# Shaping a nanobody against a Fic/DOC family protein

The target is a Fic/DOC family protein from Corynebacterium cystitidis, possibly a single domain of it. The nanobody's site is a mostly helical surface with a few loop residues.

Target sequence: MIVGDGWTHYYYPGTRLLKNKLGLRDPDELSRAEVALSAVRAATYRDKYRPTSFTFETMAHMHRWLFQDIYDWAGQVRTGPRTGVVVKEHDGKPQAYLPWSRLYTAVDYQFGMLADEHFLQHLGREELVGRLAFHWAEINLIHPFREGNRRTQLLFFSELLDRAGYELHLERLRFGNPEREEFIAARFEAMRTAESSRLESLLARLISAEDWE

Starting nanobody: QVQLVESGGGSVQAGGSLRLSCAASGTRYRIPLMGWFRQAPGKEREGVAALIHPLGLTYYADSVKGRFTVSLDNAKNTVYLQMNSLKPEDTALYYCAAGQSLRLNALLERAYAYWGQGTQVTVSA

Predicted starting complex, target first:
């Protein structure tokens, strides 16, 4: 096993293309296959699973479920980059994710906090939305997987909300919908600043109570 | 409801030392971020020192680096600010603050949701 920078081993040699179980060597073909296969997995998750706890093990299992057809590393914490950080940009503003060296401690701490809060079960709606936005922004900063973090988060929090008696309206976040772009922006703002109020407002609009009283 | 109770303020001559304490209680949530802020008369409140406990990180304003040390006593759920080599310009009302974020902007007020009432530190020439 290569242990060097913990990052280069993800790519086919001499490329920036992720190794995959499909043998695909064209980035557009891989992207299309990844989207299509993970969407089928997301849509069928509830046919097999009804989680009662929302630990990192739960999230890793969801990542494995979503991406097992595509990547050998599905369900595994990223192995790097061992130096530097992953950076994404939004609206010309860069945002770093947590460095690899801090992942295990941050995961343990943040998911421990979520467990202490009983996975946000039995909260009133206003408190739920606030705590959901907080935990989501912090978990997004951790960025524990090589790829597929957003889709795994969507599944994780959708299932957490379902158990709490709420539906997360994921259809409103599909490509082409204005709220998708707002959701991306709100998550970057919450991660970049200490302010999650934009994310809270959006989540309040995306969540409806089931008839659970 | 989170309560932060500062103690240890007072008057001291320049060159002296003080140790501020802040006990946290009443929280339903883990508090990984503890910070000290200060506000001199007529000035804006500024971050002085902060600690992100689970990551083992401390932060200091340039003006206090090397003179102040922030630390945590886990058993007592109490954060301390050891202030050495005090100067008249350190005179201020010192606030303890607490936050839940693991983000790296630990000297920014908006990272903190909970604030103490403050304790006065006066350093005479």
């Amino acid at each position: 096993m290569i242990v060097g920078d913990g990052w280069t081993h993800y790519y086919y040699p001499g490329t920036r293309l992720l190794k995959n179980k499909l043998g695909l060597r064209d980035p557009d073909e891989l992207s299309r296959a990844e989207v299509a296969l993970s969407a089928v997995r997301a849509a069928t998750y509830r046919d097999k699973y009804r989680p009662t706890s929302f630990t990192f093990e739960t999230m890793a299992h969801m990542h494995r479920w979503l991406f097992q057809d595509i990547y050998d590393w599905a369900g595994q914490v990223r192995t790097g980059p061992r130096t530097g950080v992953v950076v994404k940009e939004h609206d010309g503003k860069p945002q770093a994710y947590l460095p690899w060296s801090r992942l295990y401690t941050a995961v343990d701490y943040q998911f421990g906090m979520l467990a202490d809060e009983h996975f946000l079960q039995h909260l009133g709606r206003e408190e739920l939305v606030g705590r959901l936005a907080f935990h989501w922004a912090e978990i997004n900063l951790i960025h524990p997987f090589r790829e597929g973090n957003r889709r795994t988060q969507l599944l994780f929090f959708s299932e957490l909300l379902d158990r709490a008696g709420y539906e997360l309206h994921l259809e409103r976040l599909r490509f082409g919908n204005p709220e998708r772009e707002e959701f991306i922006a709100a998550r970057f703002e919450a991660m970049r600043t200490a302010e999650s109020s934009r994310l809270e407002s959006l989540l309040a609009r995306l969540i409806s109570a089931e008839d659970w009283e | 409801q989170v309560q932060l109770v500062e103690s240890g303020g007072g008057s001291v001559q320049a060159g002296g030392s003080l140790r501020l304490s802040c006990a946290a209680s009443g929280t339903r949530y883990r508090i990984p971020l503890m910070g000290w802020f200060r506000q001199a008369p007529g000035k804006e409140r500024e971050g002085v020192a902060a600690l992100i406990h689970p990551l083992g990180l401390t932060y200091y304003a340039d003006s206090v680096k090397g003179r102040f040390t922030v630390s945590l006593d886990n058993a007592k759920n109490t954060v301390y600010l050891q202030m050495n080599s005090l100067k008249p310009e350190d005179t201020a009302l010192y606030y303890c603050a607490a936050g839940q974020s693991l983000r790296l902007n630990a000297l920014l007020e908006r990272a903190y949701a909970y604030w103490g009432q403050g304790t006065q530190v006066t350093v005479s020439a």

Residues are numbered sequentially along each chain, not by an antibody scheme. Every structure here, and every gain, loss or lack of change, is a computed estimate rather than a measurement.

## CDR1 and CDR2 along the target helix

Binder R30, in CDR1, lies against target Y109, G112 and M113, hydrogen-bonds to the G112 backbone and forms a salt bridge with D116. What does R30H do?

The variant ranks lower than the start. It has no reliable pose, so the loss of arginine's reach and charge is only a possible cause.

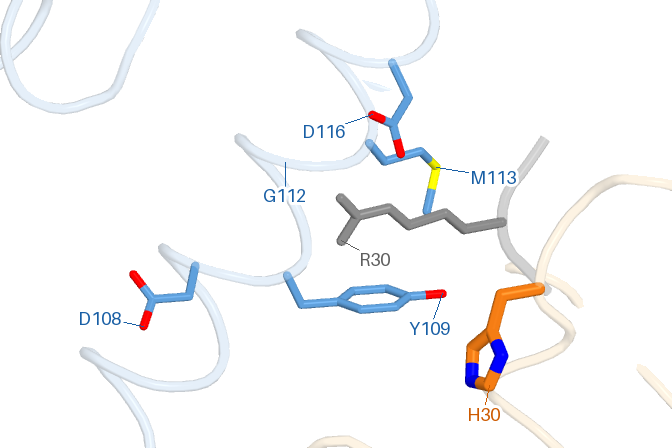
R30H near target Y109, M113 and D116, with the old side chain gray, the new one orange and target residues blue. Dashes in these pictures mark polar contacts in a single prediction; some don't hold up in repeat predictions, and the text doesn't count them.

In CDR2, binder L55 rests on target T105. How does the longer, charged side chain of L55R fare?

This swap is expected to hurt, and leucine stays. The nanobody cannot be placed with confidence, though repulsion from nearby target R102 is plausible.

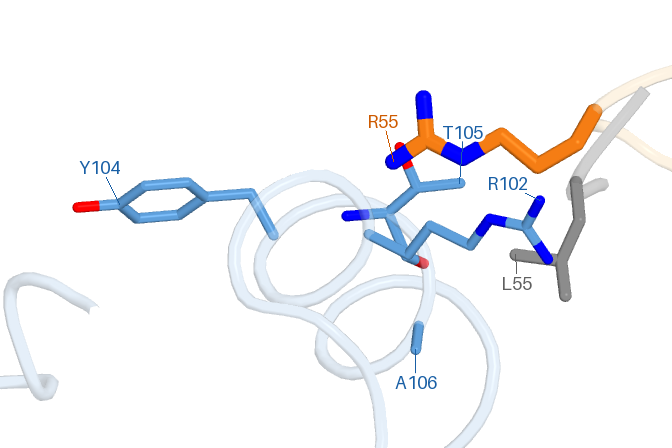
L55R laid onto the earlier design's pose, near target R102, T105 and A106.

## The three loops around target Y109

Binder L57 touches target R102, while binder L102, in CDR3, meets target A106 and Y109 and bonds through its backbone to E138. What happens with L57M and L102M together?

The pair scores above the start and is carried forward. Both methionines keep those contacts, and M102 also reaches target Q110. CDR1 gains two hydrogen bonds to target Y109 and loses one to E127. Flexible, unbranched methionine may fit the surface more closely, but this variant cannot credit either swap alone.

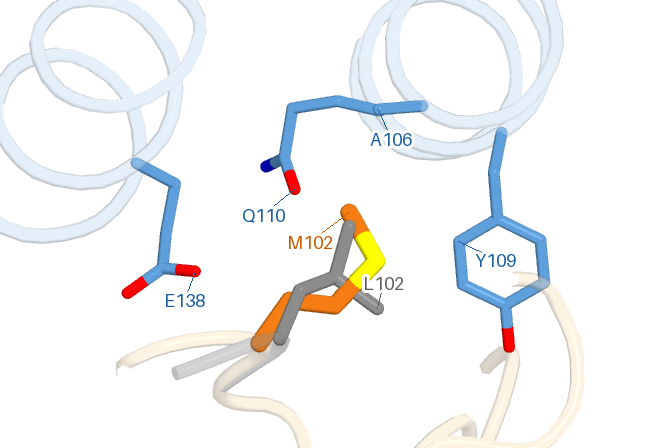
L102M among target A106, Y109, Q110 and E138.

Binder P54 sits against target Y109, and L55 now contacts target R102, T105 and A106. What if P54R is combined with L55I?

The variant ranks far lower than the best design so far and yields no dependable pose. Replacing a rigid proline with a cation could disturb CDR2, as could branching its neighbor close to the backbone.

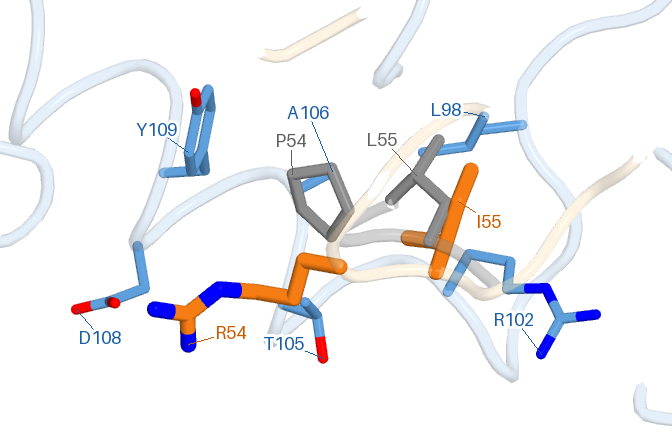
P54R and L55I laid onto the earlier design's pose, near target R102, T105 and Y109.

Binder R30 still stretches across target Y109, G112 and M113 to pair with D116. How does the compact, nonpolar R30V compare?

It scores far below the best design so far. With no trustworthy pose, the reason is a guess: valine cannot form the salt bridge, and its branching may suit this loop poorly.

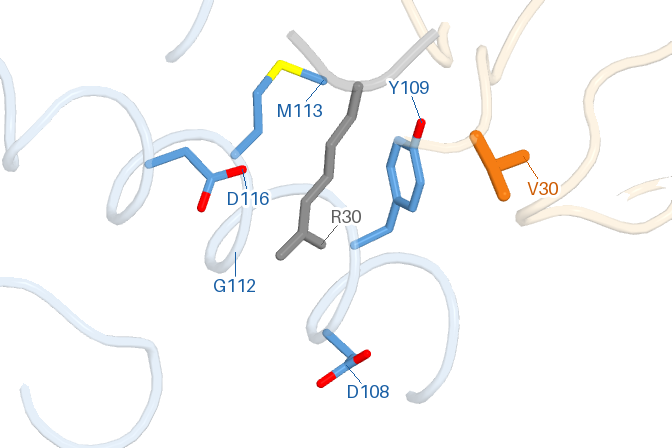
R30V beside target Y109, G112, M113 and D116.

Binder P32, also in CDR1, leans on target Y109. What comes of removing its ring with P32G?

The swap is expected to help and is kept. The backbones of binder G32 and Q100 now hydrogen-bond to target Y109, replacing bonds from R30 and I31. Binder Q100 also meets target M113, and the P54 backbone bonds to target T105. Glycine offers flexibility and the backbone NH that proline lacks, which may let the loops settle around the tyrosine.

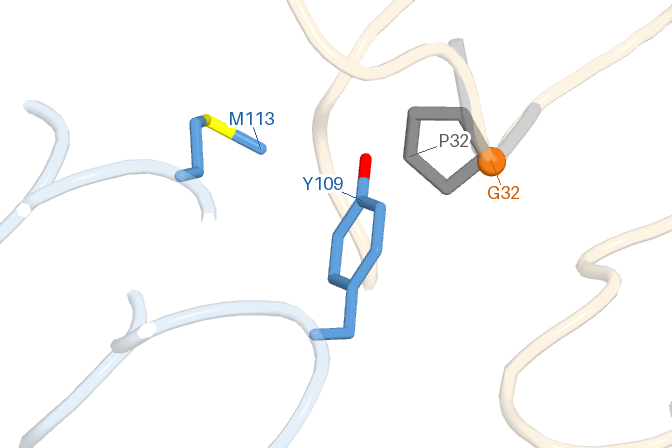
P32G next to target Y109 and M113.

## CDR3 against target A190 and M191

Binder R103 forms a salt bridge with target E138, bonds to the A190 backbone and touches A137, L141, M191 and A194. Where does the shorter, neutral R103N rank?

It ranks higher, becoming the best design so far. N103 hydrogen-bonds to the backbones of target A190 and M191 and rests on A194, while binder L104 gains contact with target L98. A small amide may match this backbone well enough to outweigh the lost salt bridge.

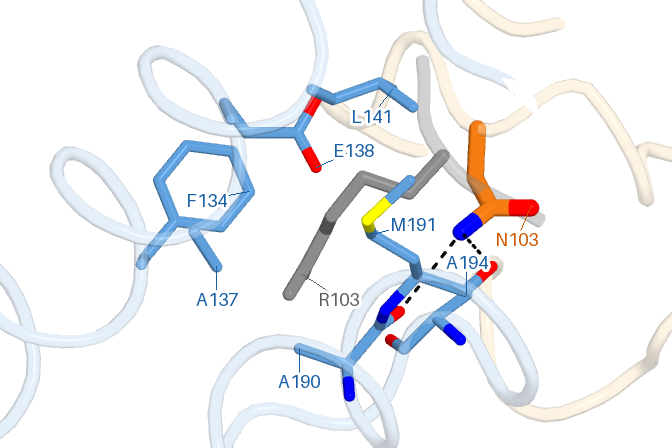
R103N among target E138, A190, M191 and A194.

With binder N103 bonded to target A190 and M191, what does the large aromatic ring of N103W bring?

It is expected to hurt greatly, and no convincing pose emerges. Tryptophan probably cannot reproduce the amide's bonds, and its rigid bulk may not fit where a flexible arginine could.

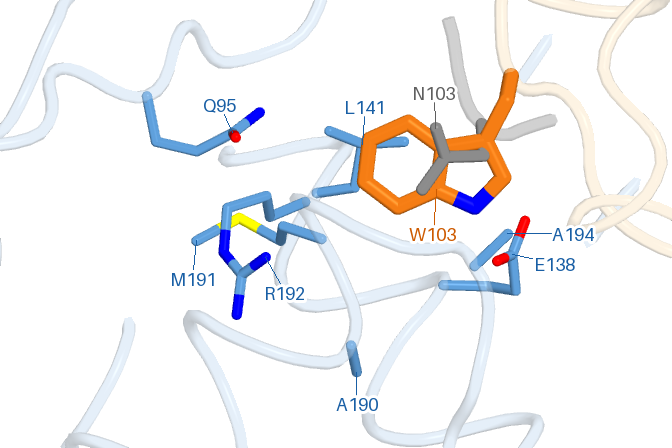
N103W near target L141, A190, M191 and A194.

## The helix face from target R102 to D116

Binder I31 only grazes target Y109, while P54 lies on that ring and bonds through its backbone to target T105. What follows from I31S with P54I?

The pair scores below the best design so far. S31 remains marginal, and I54 touches target T105 and Y109 without the backbone bond. Proline may hold CDR2 in a useful shape, although the two swaps cannot be separated.

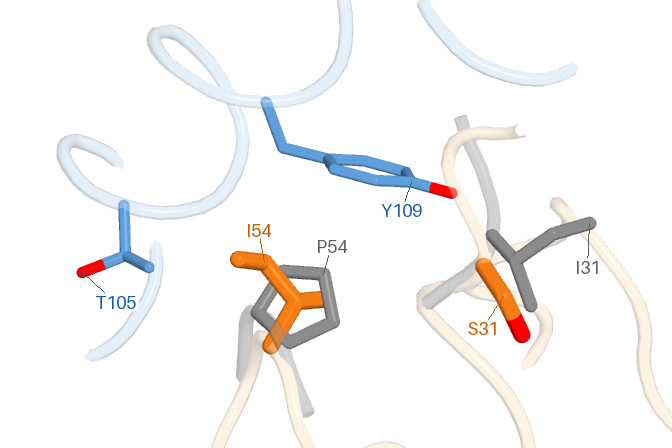
I31S and P54I beside target T105 and Y109.

Binder M102 contacts target A106, Y109, Q110 and I142. Does returning to leucine with M102L matter?

The ranking hardly moves, and methionine stays. Leucine misses target Q110 but keeps the other contacts and the backbone bond to E138, so either hydrophobic side chain seems adequate. The earlier paired gain may owe more to binder M57, though the design has since changed.

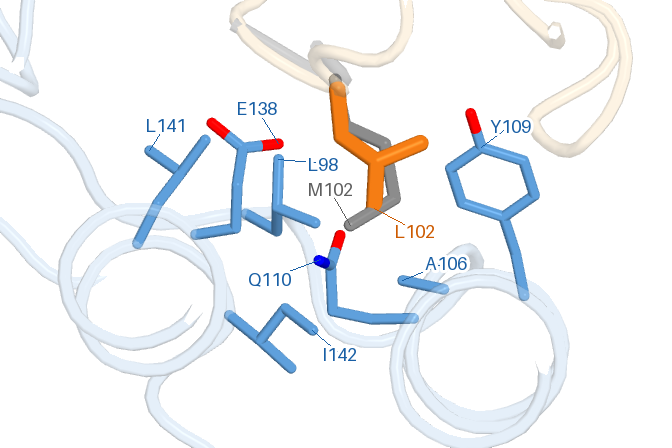
M102L among target A106, Y109, Q110 and I142.

Binder M57 lies along target R102, and binder M102 sits among target A106, Y109 and I142. What if both become charged, through M57D and M102R?

This variant ranks far lower and has no reliable pose. Aspartate could in principle pair with target R102, but arginine in a largely nonpolar patch is probably costly. Either swap may be responsible.

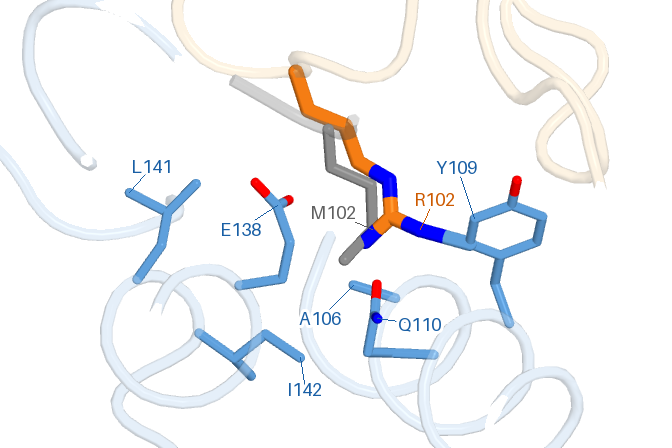
M102R among target A106, Y109, E138 and I142.

Binder R30 retains its contacts with target Y109, G112, M113 and D116. How does R30H fare in a design that now carries G32, M57, M102 and N103?

This time it scores above the best design so far and is kept. H30 has no stable target contact, but binder R28 forms a salt bridge with target D108, and binder Y29 lies against and bonds to target Y109. Binder G32 loses its bond to Y109, and L55 its packing against target R102. The intervening swaps, perhaps the flexible G32, may allow a CDR1 arrangement that was unfavorable at the start.

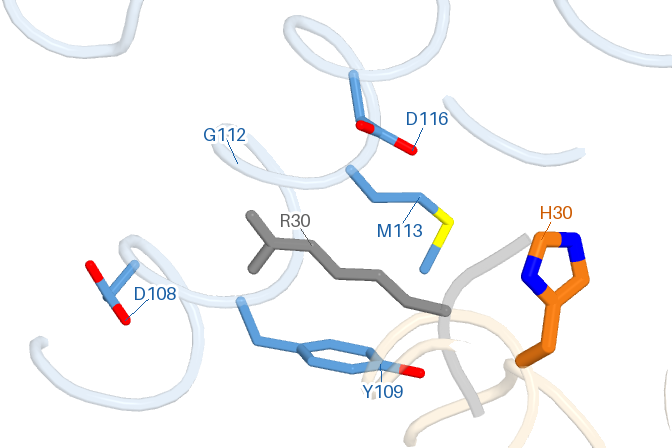
R30H near target D108, Y109, M113 and D116.

## CDR3 around target E138 and A194

Binder S101 hydrogen-bonds to target E138. What does S101R do opposite that acidic side chain?

It is expected to hurt. R101 makes a salt bridge with target E138 and reaches F134, A194 and S196. Meanwhile, binder R28 and Y29 lose their hold on target D108 and Y109 as H30 moves onto the helix. That shift need not be the cause, and the contacts do not clearly explain the drop.

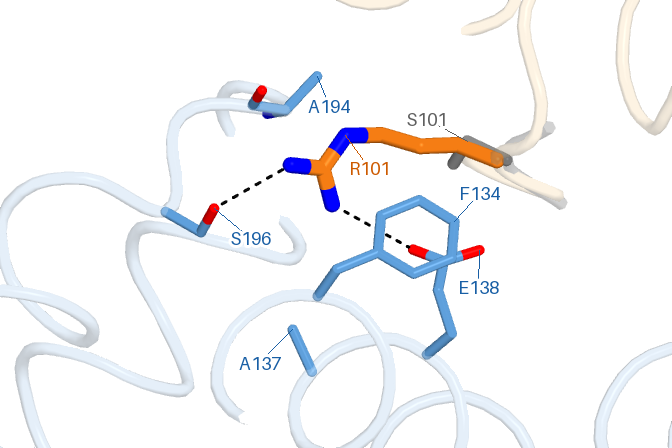
S101R among target F134, E138, A194 and S196.

Binder N105 bonds to the backbone of target R192. What is the effect of deleting its side chain with N105G?

The variant ranks lower. G105 makes no lasting contact and binder L104 leaves target L98, although binder R110 gains a bond to the target T193 backbone. Asparagine probably helps anchor this stretch of CDR3.

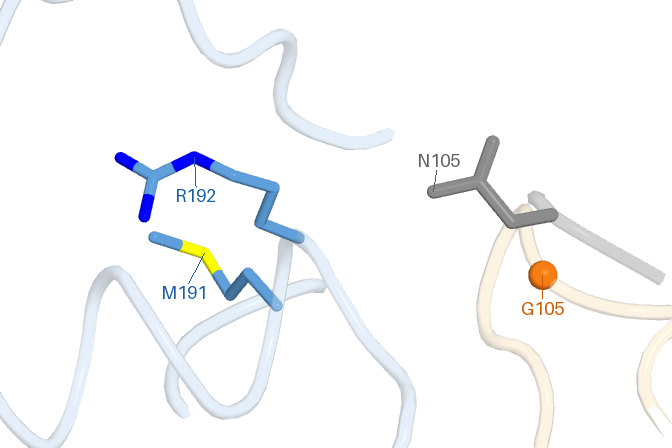
N105G beside target M191 and R192.

Binder A111 just brushes target A194. Does A111G change anything?

It scores about level with the best design so far, so alanine remains. G111 is equally peripheral, suggesting that the methyl group contributes little. CDR1 shifts as it does with S101R, here with no evident cost.

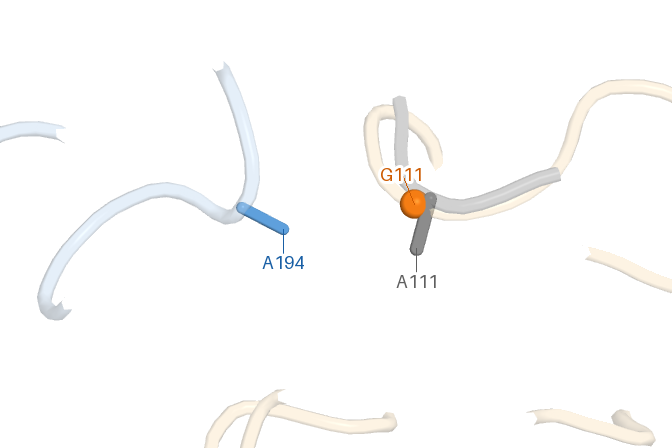
A111G next to target A194.

Binder L108 rests on target T193. What happens when L108V shortens it?

Little change is expected, and leucine is retained. V108 only skims target T193 and A194, while binder R110 picks up contact with T193, perhaps compensating.

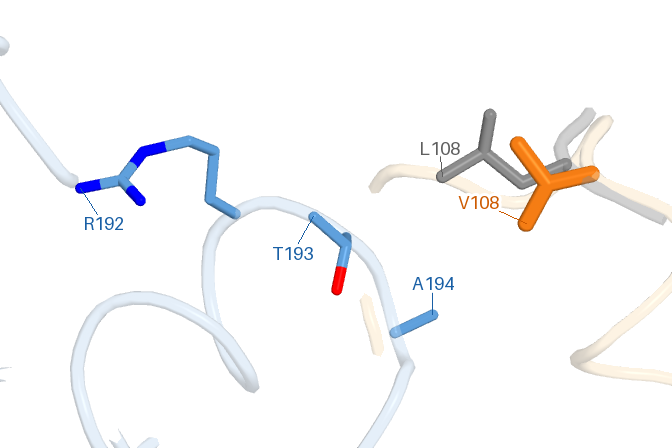
L108V near target R192, T193 and A194.

## The whole interface

The best design overall carries R30H, P32G, L57M, L102M and R103N. It ranks far higher than the start, and its interface is predicted with confidence.

Final nanobody: QVQLVESGGGSVQAGGSLRLSCAASGTRYHIGLMGWFRQAPGKEREGVAALIHPLGMTYYADSVKGRFTVSLDNAKNTVYLQMNSLKPEDTALYYCAAGQSMNLNALLERAYAYWGQGTQVTVSA

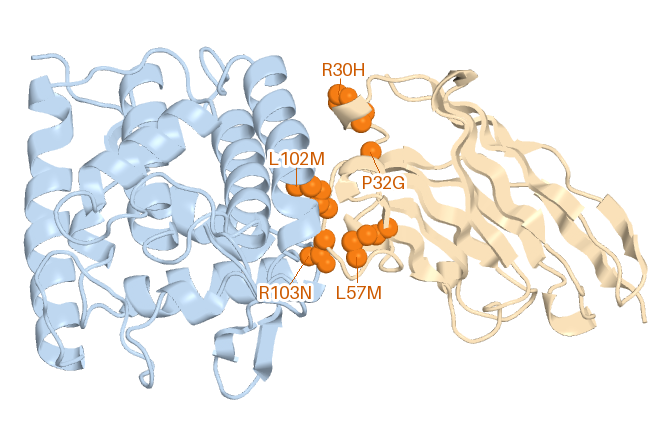
The final complex, with the target pale blue, the binder pale orange and side chains that differ from the start as orange spheres.

The predictions favor a binder that surrounds target Y109, using Y29, P54, Q100 and a hydrophobic methionine or leucine at 102. In CDR1 they favor glycine at 32, with R28 paired to target D108. Histidine at binder 30 is preferred only alongside the other retained swaps, while arginine ranks higher in the earlier designs.

In CDR2, the favored residues are proline at 54, leucine at 55 and methionine at 57. In CDR3, they are small polar side chains: S101 for target E138, and N103 and N105 for the target backbone from A190 to R192. Binder positions 108 and 111 tolerate trimming.

The predictions argue against valine at binder 30, tryptophan at 103, glycine at 105 and arginine at 55 or 101. Replacing P54 or putting charges at 57 and 102 also looks unfavorable, though that evidence comes only from paired swaps.